Interviewer: The target is a site-specific integrase from Cyclobacteriaceae, or possibly one domain of it: MTQNELDGLFNLDLSKDKRLDQVRDVFCFSCVTGFRYSDLEQLRREHIKEREIRLTIKKTKEALIVPLNVYSKLILEKYKERAYPLPVISNQKFNKYIKELCEKAEINEPLEIIRFRGAEKISKIYPKYKVISAHTGRKTFATLSLEKGIPAETVMKITGHADYKSFQRYVKVTEERKRNEMQKAWGAP

The binder is a nanobody, numbered straight along the chain: QVQLQESGGGLVQAGGSLRLSCAASGRLSNLFLMGWFRQAPGKEREFVTAIYRRDGKTNYADSVKGRFTISRDNAKNTAYLQMNSLKPEDTAVYYCAGRYHVLDEDPTDMEYWGQGTQVTVSS

Folding the sequences together gives this model.
Amino acid sequence: MTQNELDGLFNLDLSKDKRLDQVRDVFCFSCVTGFRYSDLEQLRREHIKEREIRLTIKKTKEALIVPLNVYSKLILEKYKERAYPLPVISNQKFNKYIKELCEKAEINEPLEIIRFRGAEKISKIYPKYKVISAHTGRKTFATLSLEKGIPAETVMKITGHADYKSFQRYVKVTEERKRNEMQKAWGAP
Amino acid sequence: QVQLQESGGGLVQAGGSLRLSCAASGRLSNLFLMGWFRQAPGKEREFVTAIYRRDGKTNYADSVKGRFTISRDNAKNTAYLQMNSLKPEDTAVYYCAGRYHVLDEDPTDMEYWGQGTQVTVSS
């Protein structure tokens, strides 16, 4: 997701739809922390510190340290009276409602999806909201963090990526966005 | 983009009151932050007040605390500035300003500006 799309979701008035209001907050939280669904579900108040979230990965016993920011602070404050920090629902419902949310936010730019059926090239166009899911939050965090100039190795530590090669796709996407912005500002060669 | 349109400026006697309005329109008009700046002749533009969309938190310049009140109507994408106990020193062009992006906690960091409305306070 782009910065404009993230801020559009964050600014969207959902006061009359508690279900989507909560889904928006949890999804935006994933976009600004890089947490996977399993991390969001595990999050407890003991993990939240003054300037960061510290979550121990069960499998490796390593601490995942995620800085707080304006987005995450405002979301956590909204839910401060709940037993758990975030109103997380089932993964299946979360993925379904994310698509509803993004449709309501008019995140609908056409995306061409190309598939091969043997040697045959099959192209279909989908509105963007149909291809957004819980995993999109982590992708958004990585790409926006790189666009803001955070070094790739720092972003990888925050997200828990061990292998730069698996992370490299976010670096390539970010460089393409920068090139397009330069062309808009200075003109194409 | 976002267009900001101020209204409600004018001439008022010292001790009087005025209410300014600012309507945001266009794409991205659901602004995270809305506020007011002012510029007196021969002076730099200065921060007056701002209000956040999500929690309604406000910030005020010291020179206007207790006299000015900012509010917003998110459904109308409109901010209001109630100015009470006006002084000749409040004479300025008042600019509505807004920010769409969340970015940081700085209430003075604005992306969009109105054309301004004159407020004149006579002694």

Where does it sit?

Designer: Mostly on target helix residues such as Phe10, Asn11, Val70, Tyr71 and Leu74, with Asp25 alongside. From the binder, Phe32 in CDR1 packs against Phe10 and Leu74. Arg54 in CDR2 covers the same pair and forms a salt bridge with Asp25, though target Arg24 and Lys78 put like charge nearby. In CDR3, Tyr100 and His101 reach Asn4 and Asp7, while Val102 meets Phe10, Val70 and Tyr71. All of this, structures and outcomes alike, is computed by models; no experiment has checked it.

Interviewer: The first design makes two neighboring swaps in CDR3, V102T and L103F. What happens?

Designer: It comes out far behind in the prediction, so the parent sequence stays. Val102 packs on Phe10, Val70 and Tyr71, and Leu103 only grazes the last two. With both changed, the model no longer places the nanobody confidently. Threonine's added polarity may suit this greasy patch poorly, but the pair can't be separated here.

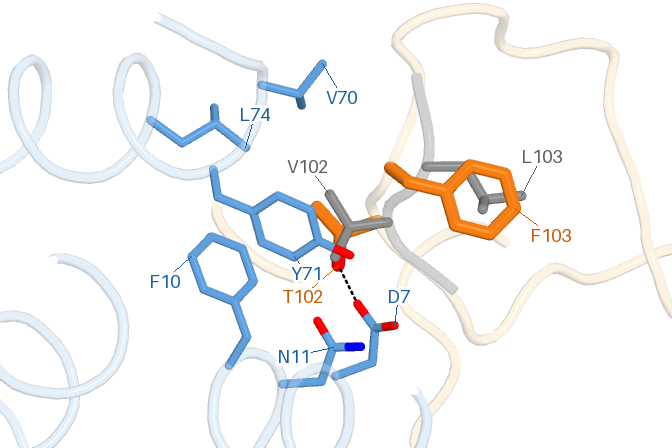
V102T and L103F, with old side chains in gray, new ones in orange and target residues including Phe10, Val70 and Tyr71 in blue. Throughout, dashed lines are the polar contacts of just the one model drawn; the discussion ignores those that don't recur across predictions.

Interviewer: Next, N30S in CDR1 together with D55G in CDR2?

Designer: Level with the parent sequence in the prediction, so neither swap is carried forward. Asn30 bonds to target Asn11 through its backbone, and Ser30 does the same. Asp55 merely brushes Leu74, a touch that Gly55 loses, while Arg54 gains a side-chain hydrogen bond to the backbone of Phe10. Presumably the side chain at 30 matters little when the backbone makes the bond.

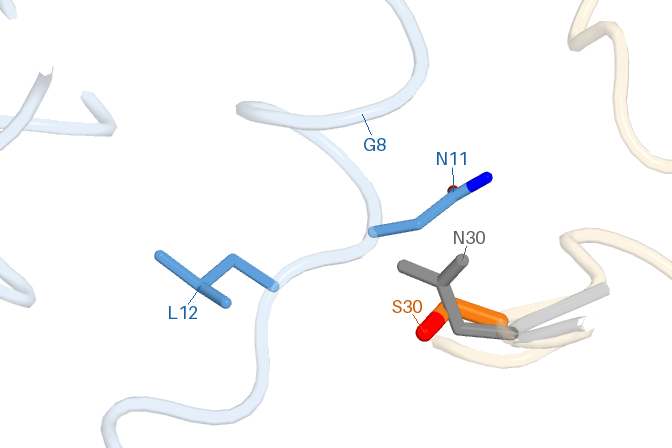
N30S beside target residues Gly8, Asn11 and Leu12.

Interviewer: Then L31F, also in CDR1?

Designer: This one comes out ahead in the prediction and becomes the parent sequence. The contacts hardly say why: Leu31 and Phe31 both just graze Asn11. Elsewhere, Tyr100 now also packs on Gly8, a small gain that may or may not matter.

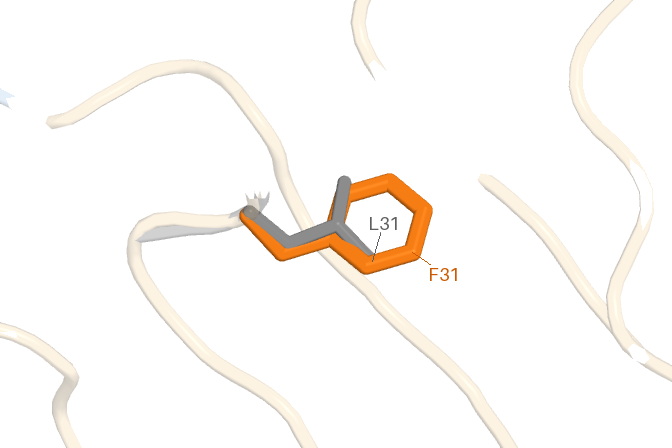
L31F in CDR1, where no target residue lies close enough to be drawn.

Interviewer: From there, F32Y comes with R54E, so CDR1 and CDR2 both change.

Designer: The prediction puts it far behind, and the parent sequence stands. Phe32 packs on Phe10 and Leu74; Arg54 packs on Phe10 and pairs with Asp25. The double variant has no pose the model trusts. Glu54 would bring negative charge toward Asp25, a likely source of repulsion, but the cost of each swap is unknown.

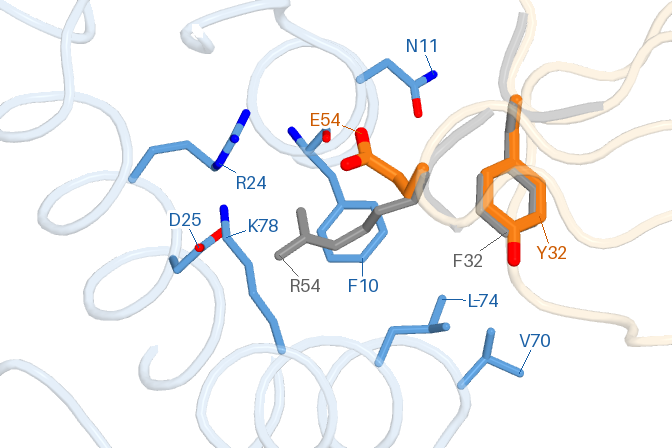
F32Y and R54E laid onto the earlier design's pose, near target residues Phe10, Asp25 and Leu74.

Interviewer: What about Y100G in CDR3?

Designer: Far behind in the prediction, and not kept. Tyr100 does a lot: its side chain hydrogen-bonds to the backbones of Asn4 and Gly8 and packs around Asn4, Asp7 and Gly8, while its own backbone bonds to Asn11. With Gly100 the model loses confidence in the placement. Glycine has no side chain to do that work, which probably explains much of the drop.

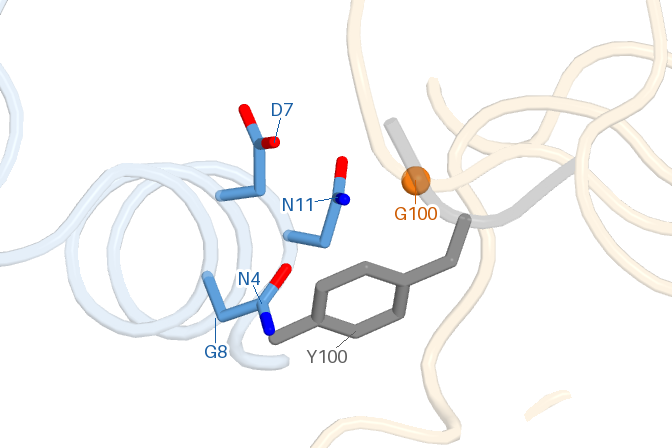
Y100G near target residues Asn4, Asp7, Gly8 and Asn11.

Interviewer: L28N, at the edge of CDR1?

Designer: It comes out behind in the prediction, though not by a huge margin, and the parent sequence stays. Leu28 only skims target Asn4, and Asn28 has no steady contact at all. Losing so light a touch seems a thin explanation, so the cause remains open.

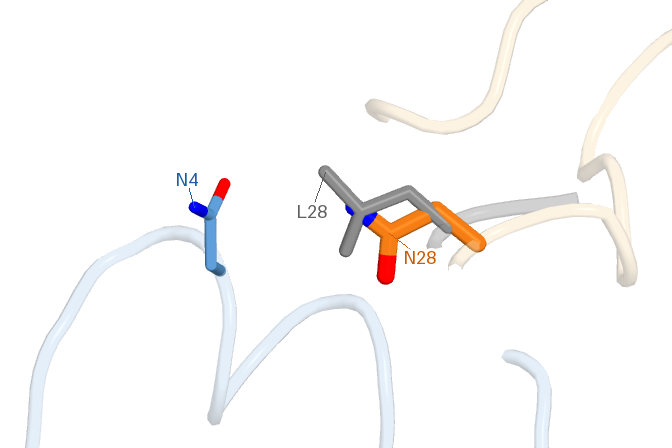
L28N near target residue Asn4.

Interviewer: Now R54Y in CDR2 plus Y100L in CDR3.

Designer: That pair falls far behind in the prediction and is dropped. Tyr54 packs on Phe10 and Leu74 but gives up the salt bridge with Asp25. Leu100 keeps only its backbone bond to Asn11, losing the side-chain bonds and packing. Asn30's backbone bond goes too. Arg27 gains a salt bridge with Glu106, and Leu103 packs on Tyr71, but neither makes up the difference. Lost polar contacts are a plausible reason, with the blame unassigned between the two swaps.

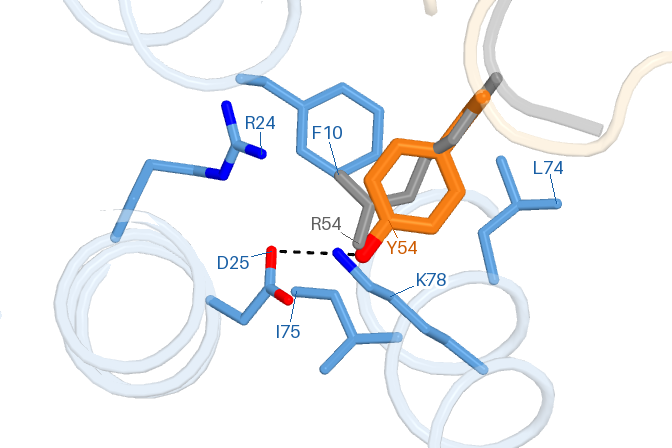
R54Y near target residues Phe10, Asp25 and Leu74.

Interviewer: F32L, on its own this time?

Designer: Far behind in the prediction, so Phe32 stays in the parent sequence. This design isolates the position. Phe32 packs on Phe10 and Leu74, and with leucine there the model has no reliable pose. Leucine is greasy but lacks an aromatic ring, and the ring may be what this spot needs.

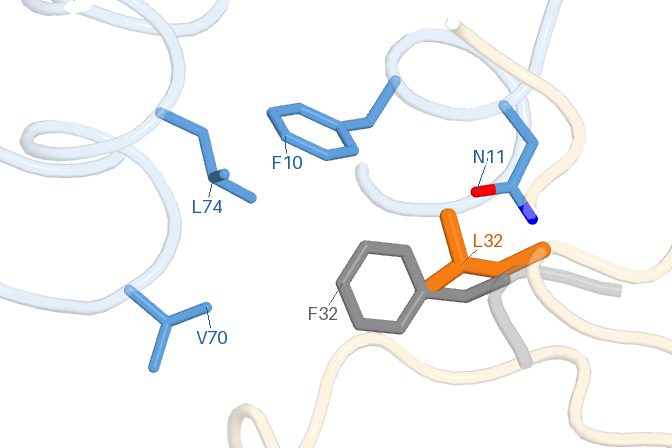
F32L near target residues Phe10, Asn11, Val70 and Leu74.

Interviewer: And a larger ring, F32W, combined with R54I?

Designer: Again far behind in the prediction; the parent sequence doesn't change. Trp32 packs on Asn11 and Leu74 but no longer on Phe10. Ile54 just brushes Phe10 and can't pair with Asp25, since it has no charge. Val102 gains a backbone bond to Asp7 yet stops packing on Val70. The uncharged side chain at 54 may contribute, but tryptophan's share can't be told apart.

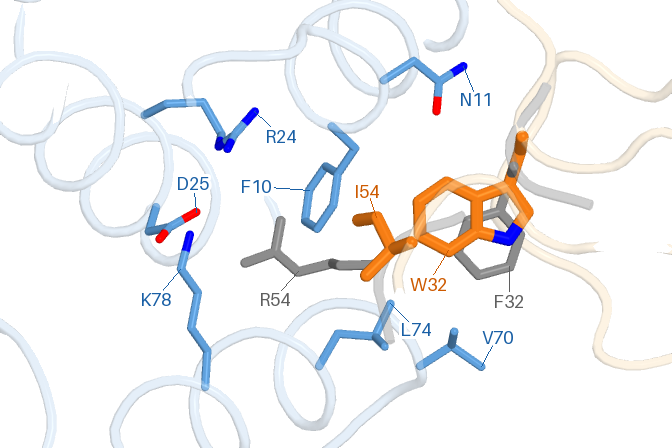
F32W and R54I near target residues Phe10, Asn11, Asp25 and Leu74.

Interviewer: Back to CDR3 for Y100R and H101R together.

Designer: The double swap comes out ahead in the prediction and is the new parent sequence. Arg100 gives up tyrosine's packing but keeps a side-chain bond to the backbone of Asn4 and its own backbone bond to Asn11. His101 loses its hydrogen bond to Asn4, and Arg101 only grazes Asp7. Meanwhile Arg27 now bonds to Glu106, salt bridge included, and Asn30 trades its backbone bond for packing on Asn11. Added positive charge near acidic Asp7 may help, though which arginine matters more is unclear.

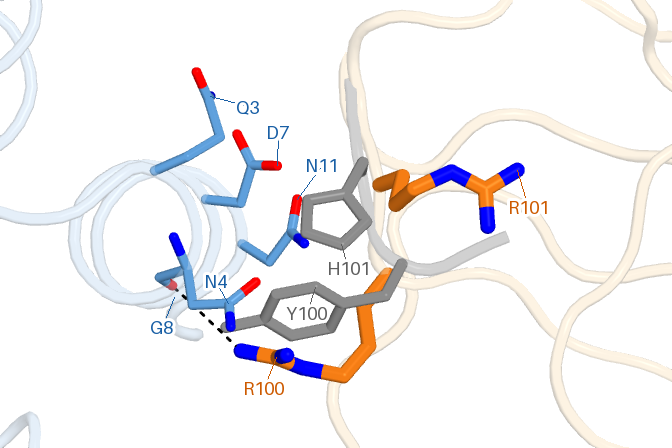
Y100R and H101R near target residues Asn4, Asp7, Gly8 and Asn11.

Interviewer: Next, R101K with D109V, both in CDR3?

Designer: Ahead in the prediction, and carried forward as the parent sequence. The contacts don't account for it. Lys101 skims Asp7 just as Arg101 does, keeping the positive charge, and position 109 has no steady target contact before or after. Any benefit of D109V would have to be indirect.

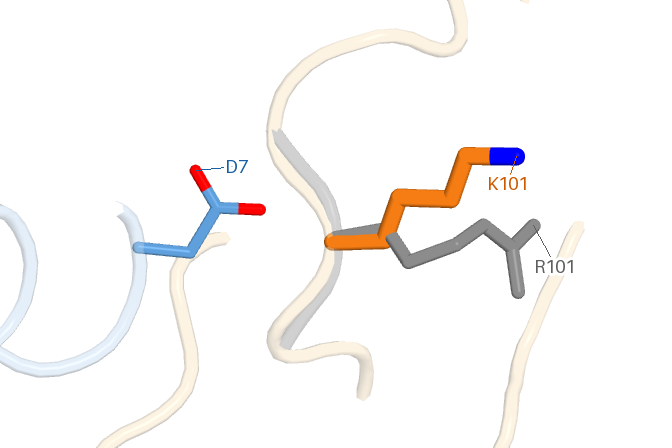
R101K near target residue Asp7.

Interviewer: F31T and F32L, side by side in CDR1?

Designer: The prediction places this far behind, so both phenylalanines remain. Thr31 grazes Asn11 as Phe31 does. Leu32 still packs on Phe10 but shifts from Leu74 to Asn11. Arg27 loses Glu106, and Arg53 stops packing on Asn11; new contacts from Arg54 to Phe10 and from Glu105 to Val70 and Lys73 don't compensate. Losing the ring at 32 is the likelier problem, given F32L alone, but F31T may add to it.

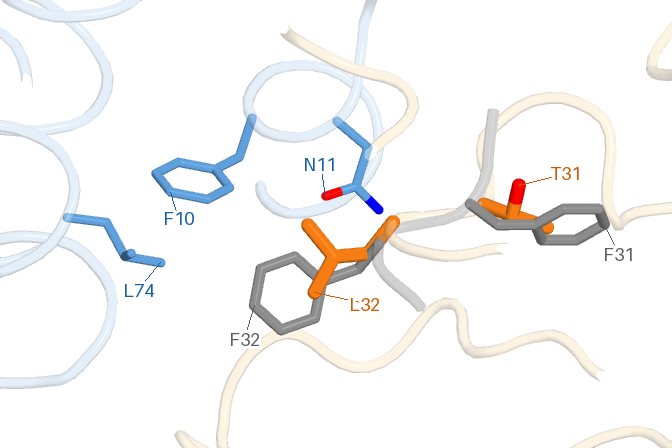
F31T and F32L near target residues Phe10, Asn11 and Leu74.

Interviewer: R27S, also in CDR1?

Designer: It finishes level with the parent sequence in the prediction and isn't adopted. Arg27 packs on Glu106 and forms a salt bridge with it; Ser27 makes a hydrogen bond to the same residue. Perhaps one polar link to Glu106 does about as well as the other.

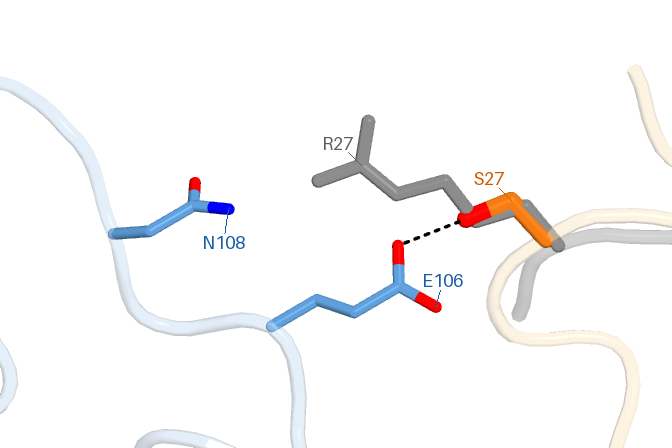
R27S near target residues Glu106 and Asn108.

Interviewer: L103S in CDR3?

Designer: Behind in the prediction, so Leu103 stays. Leucine packs on Tyr71, while Ser103 merely touches Val70 and Tyr71. Some contacts appear, including a side-chain bond from Arg100 to the backbone of Asn4, but Arg54 loses its packing on Leu74 and Val102 its backbone bond to Asp7. Serine is small and polar, probably a poor match for a greasy surface.

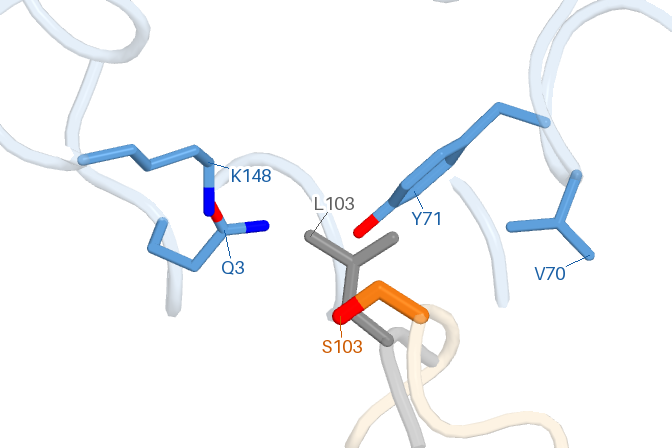
L103S near target residues Val70, Tyr71 and Lys148.

Interviewer: Then F31H in CDR1 with R54S in CDR2.

Designer: The pair lands far behind in the prediction, and the parent sequence holds. His31 has no steady contact. Ser54 still packs on Leu74 but loses Phe10 and the salt bridge with Asp25. Arg27's packing on Glu106 and Val102's backbone bond to Asp7 also go. Serine carries no charge to pair with Asp25, a likely part of the loss, though F31H could share it.

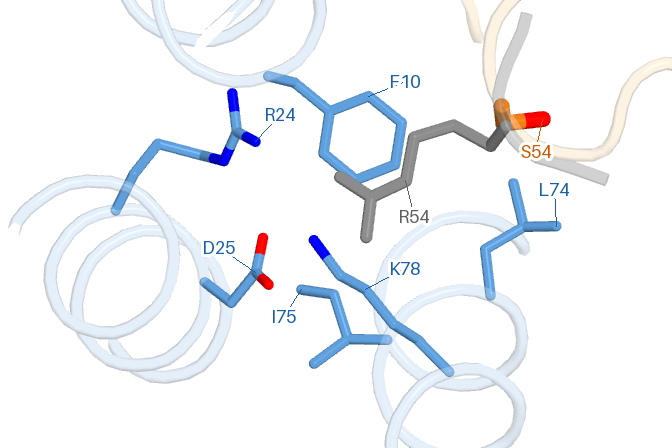
R54S near target residues Phe10, Asp25 and Leu74.

Interviewer: L103K, then?

Designer: Far behind in the prediction; leucine remains. Lys103 loses the packing on Tyr71 and only brushes Val70, even as Arg100 regains its side-chain bond to the backbone of Asn4. A charged side chain probably sits badly against this greasy patch.

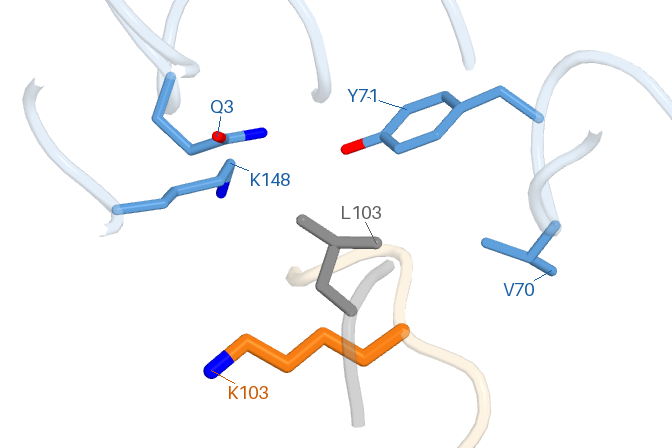
L103K near target residues Val70, Tyr71 and Lys148.

Interviewer: And L103F by itself?

Designer: Also far behind in the prediction, and not kept. Phe103 grazes Val70, Tyr71 and Lys148 without packing firmly on any. Asn30 and Arg100 gain hydrogen bonds, but Arg53 loses both its bond to the backbone of Asn11 and its packing there. Phenylalanine is greasy too, so bulk may be the trouble.

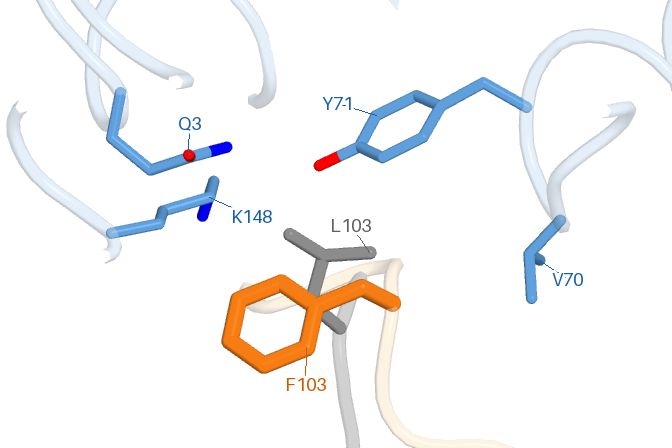
L103F near target residues Val70, Tyr71 and Lys148.

Interviewer: So which design is best overall?

Designer: The one carrying L31F, Y100R, H101K and D109V, which comes out far ahead of the start in the prediction: QVQLQESGGGLVQAGGSLRLSCAASGRLSNFFLMGWFRQAPGKEREFVTAIYRRDGKTNYADSVKGRFTISRDNAKNTAYLQMNSLKPEDTAVYYCAGRRKVLDEDPTVMEYWGQGTQVTVSS

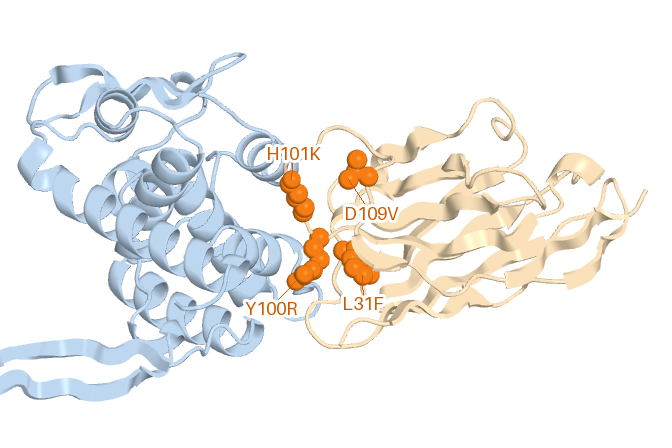
The whole final complex, with the target pale blue, the binder pale orange and the side chains that differ from the start shown as orange spheres.

Interviewer: What does this target want from a binder, then?

Designer: The predictions favor phenylalanine at 32, against Phe10 and Leu74; leucine alone there falls far behind, and tyrosine and tryptophan fail only in company with changes at 54. They favor arginine at 54, facing Asp25, though every replacement there comes with another swap. Position 103 wants leucine on Tyr71: serine, lysine and phenylalanine each fall behind alone. Val102 looks worth keeping, on weaker evidence, since its only swap is paired with L103F.

At 100, a long side chain with polar reach seems best. Arginine does well alongside a positive residue at 101, while glycine alone fails badly. Phenylalanine at 31 and leucine at 28 are favored without a clear reason in the contacts. Position 27 tolerates serine, and 30 and 55 tolerate N30S and D55G together. What to avoid is negative charge facing Asp25, and polar or bulkier side chains where Leu103 meets Tyr71.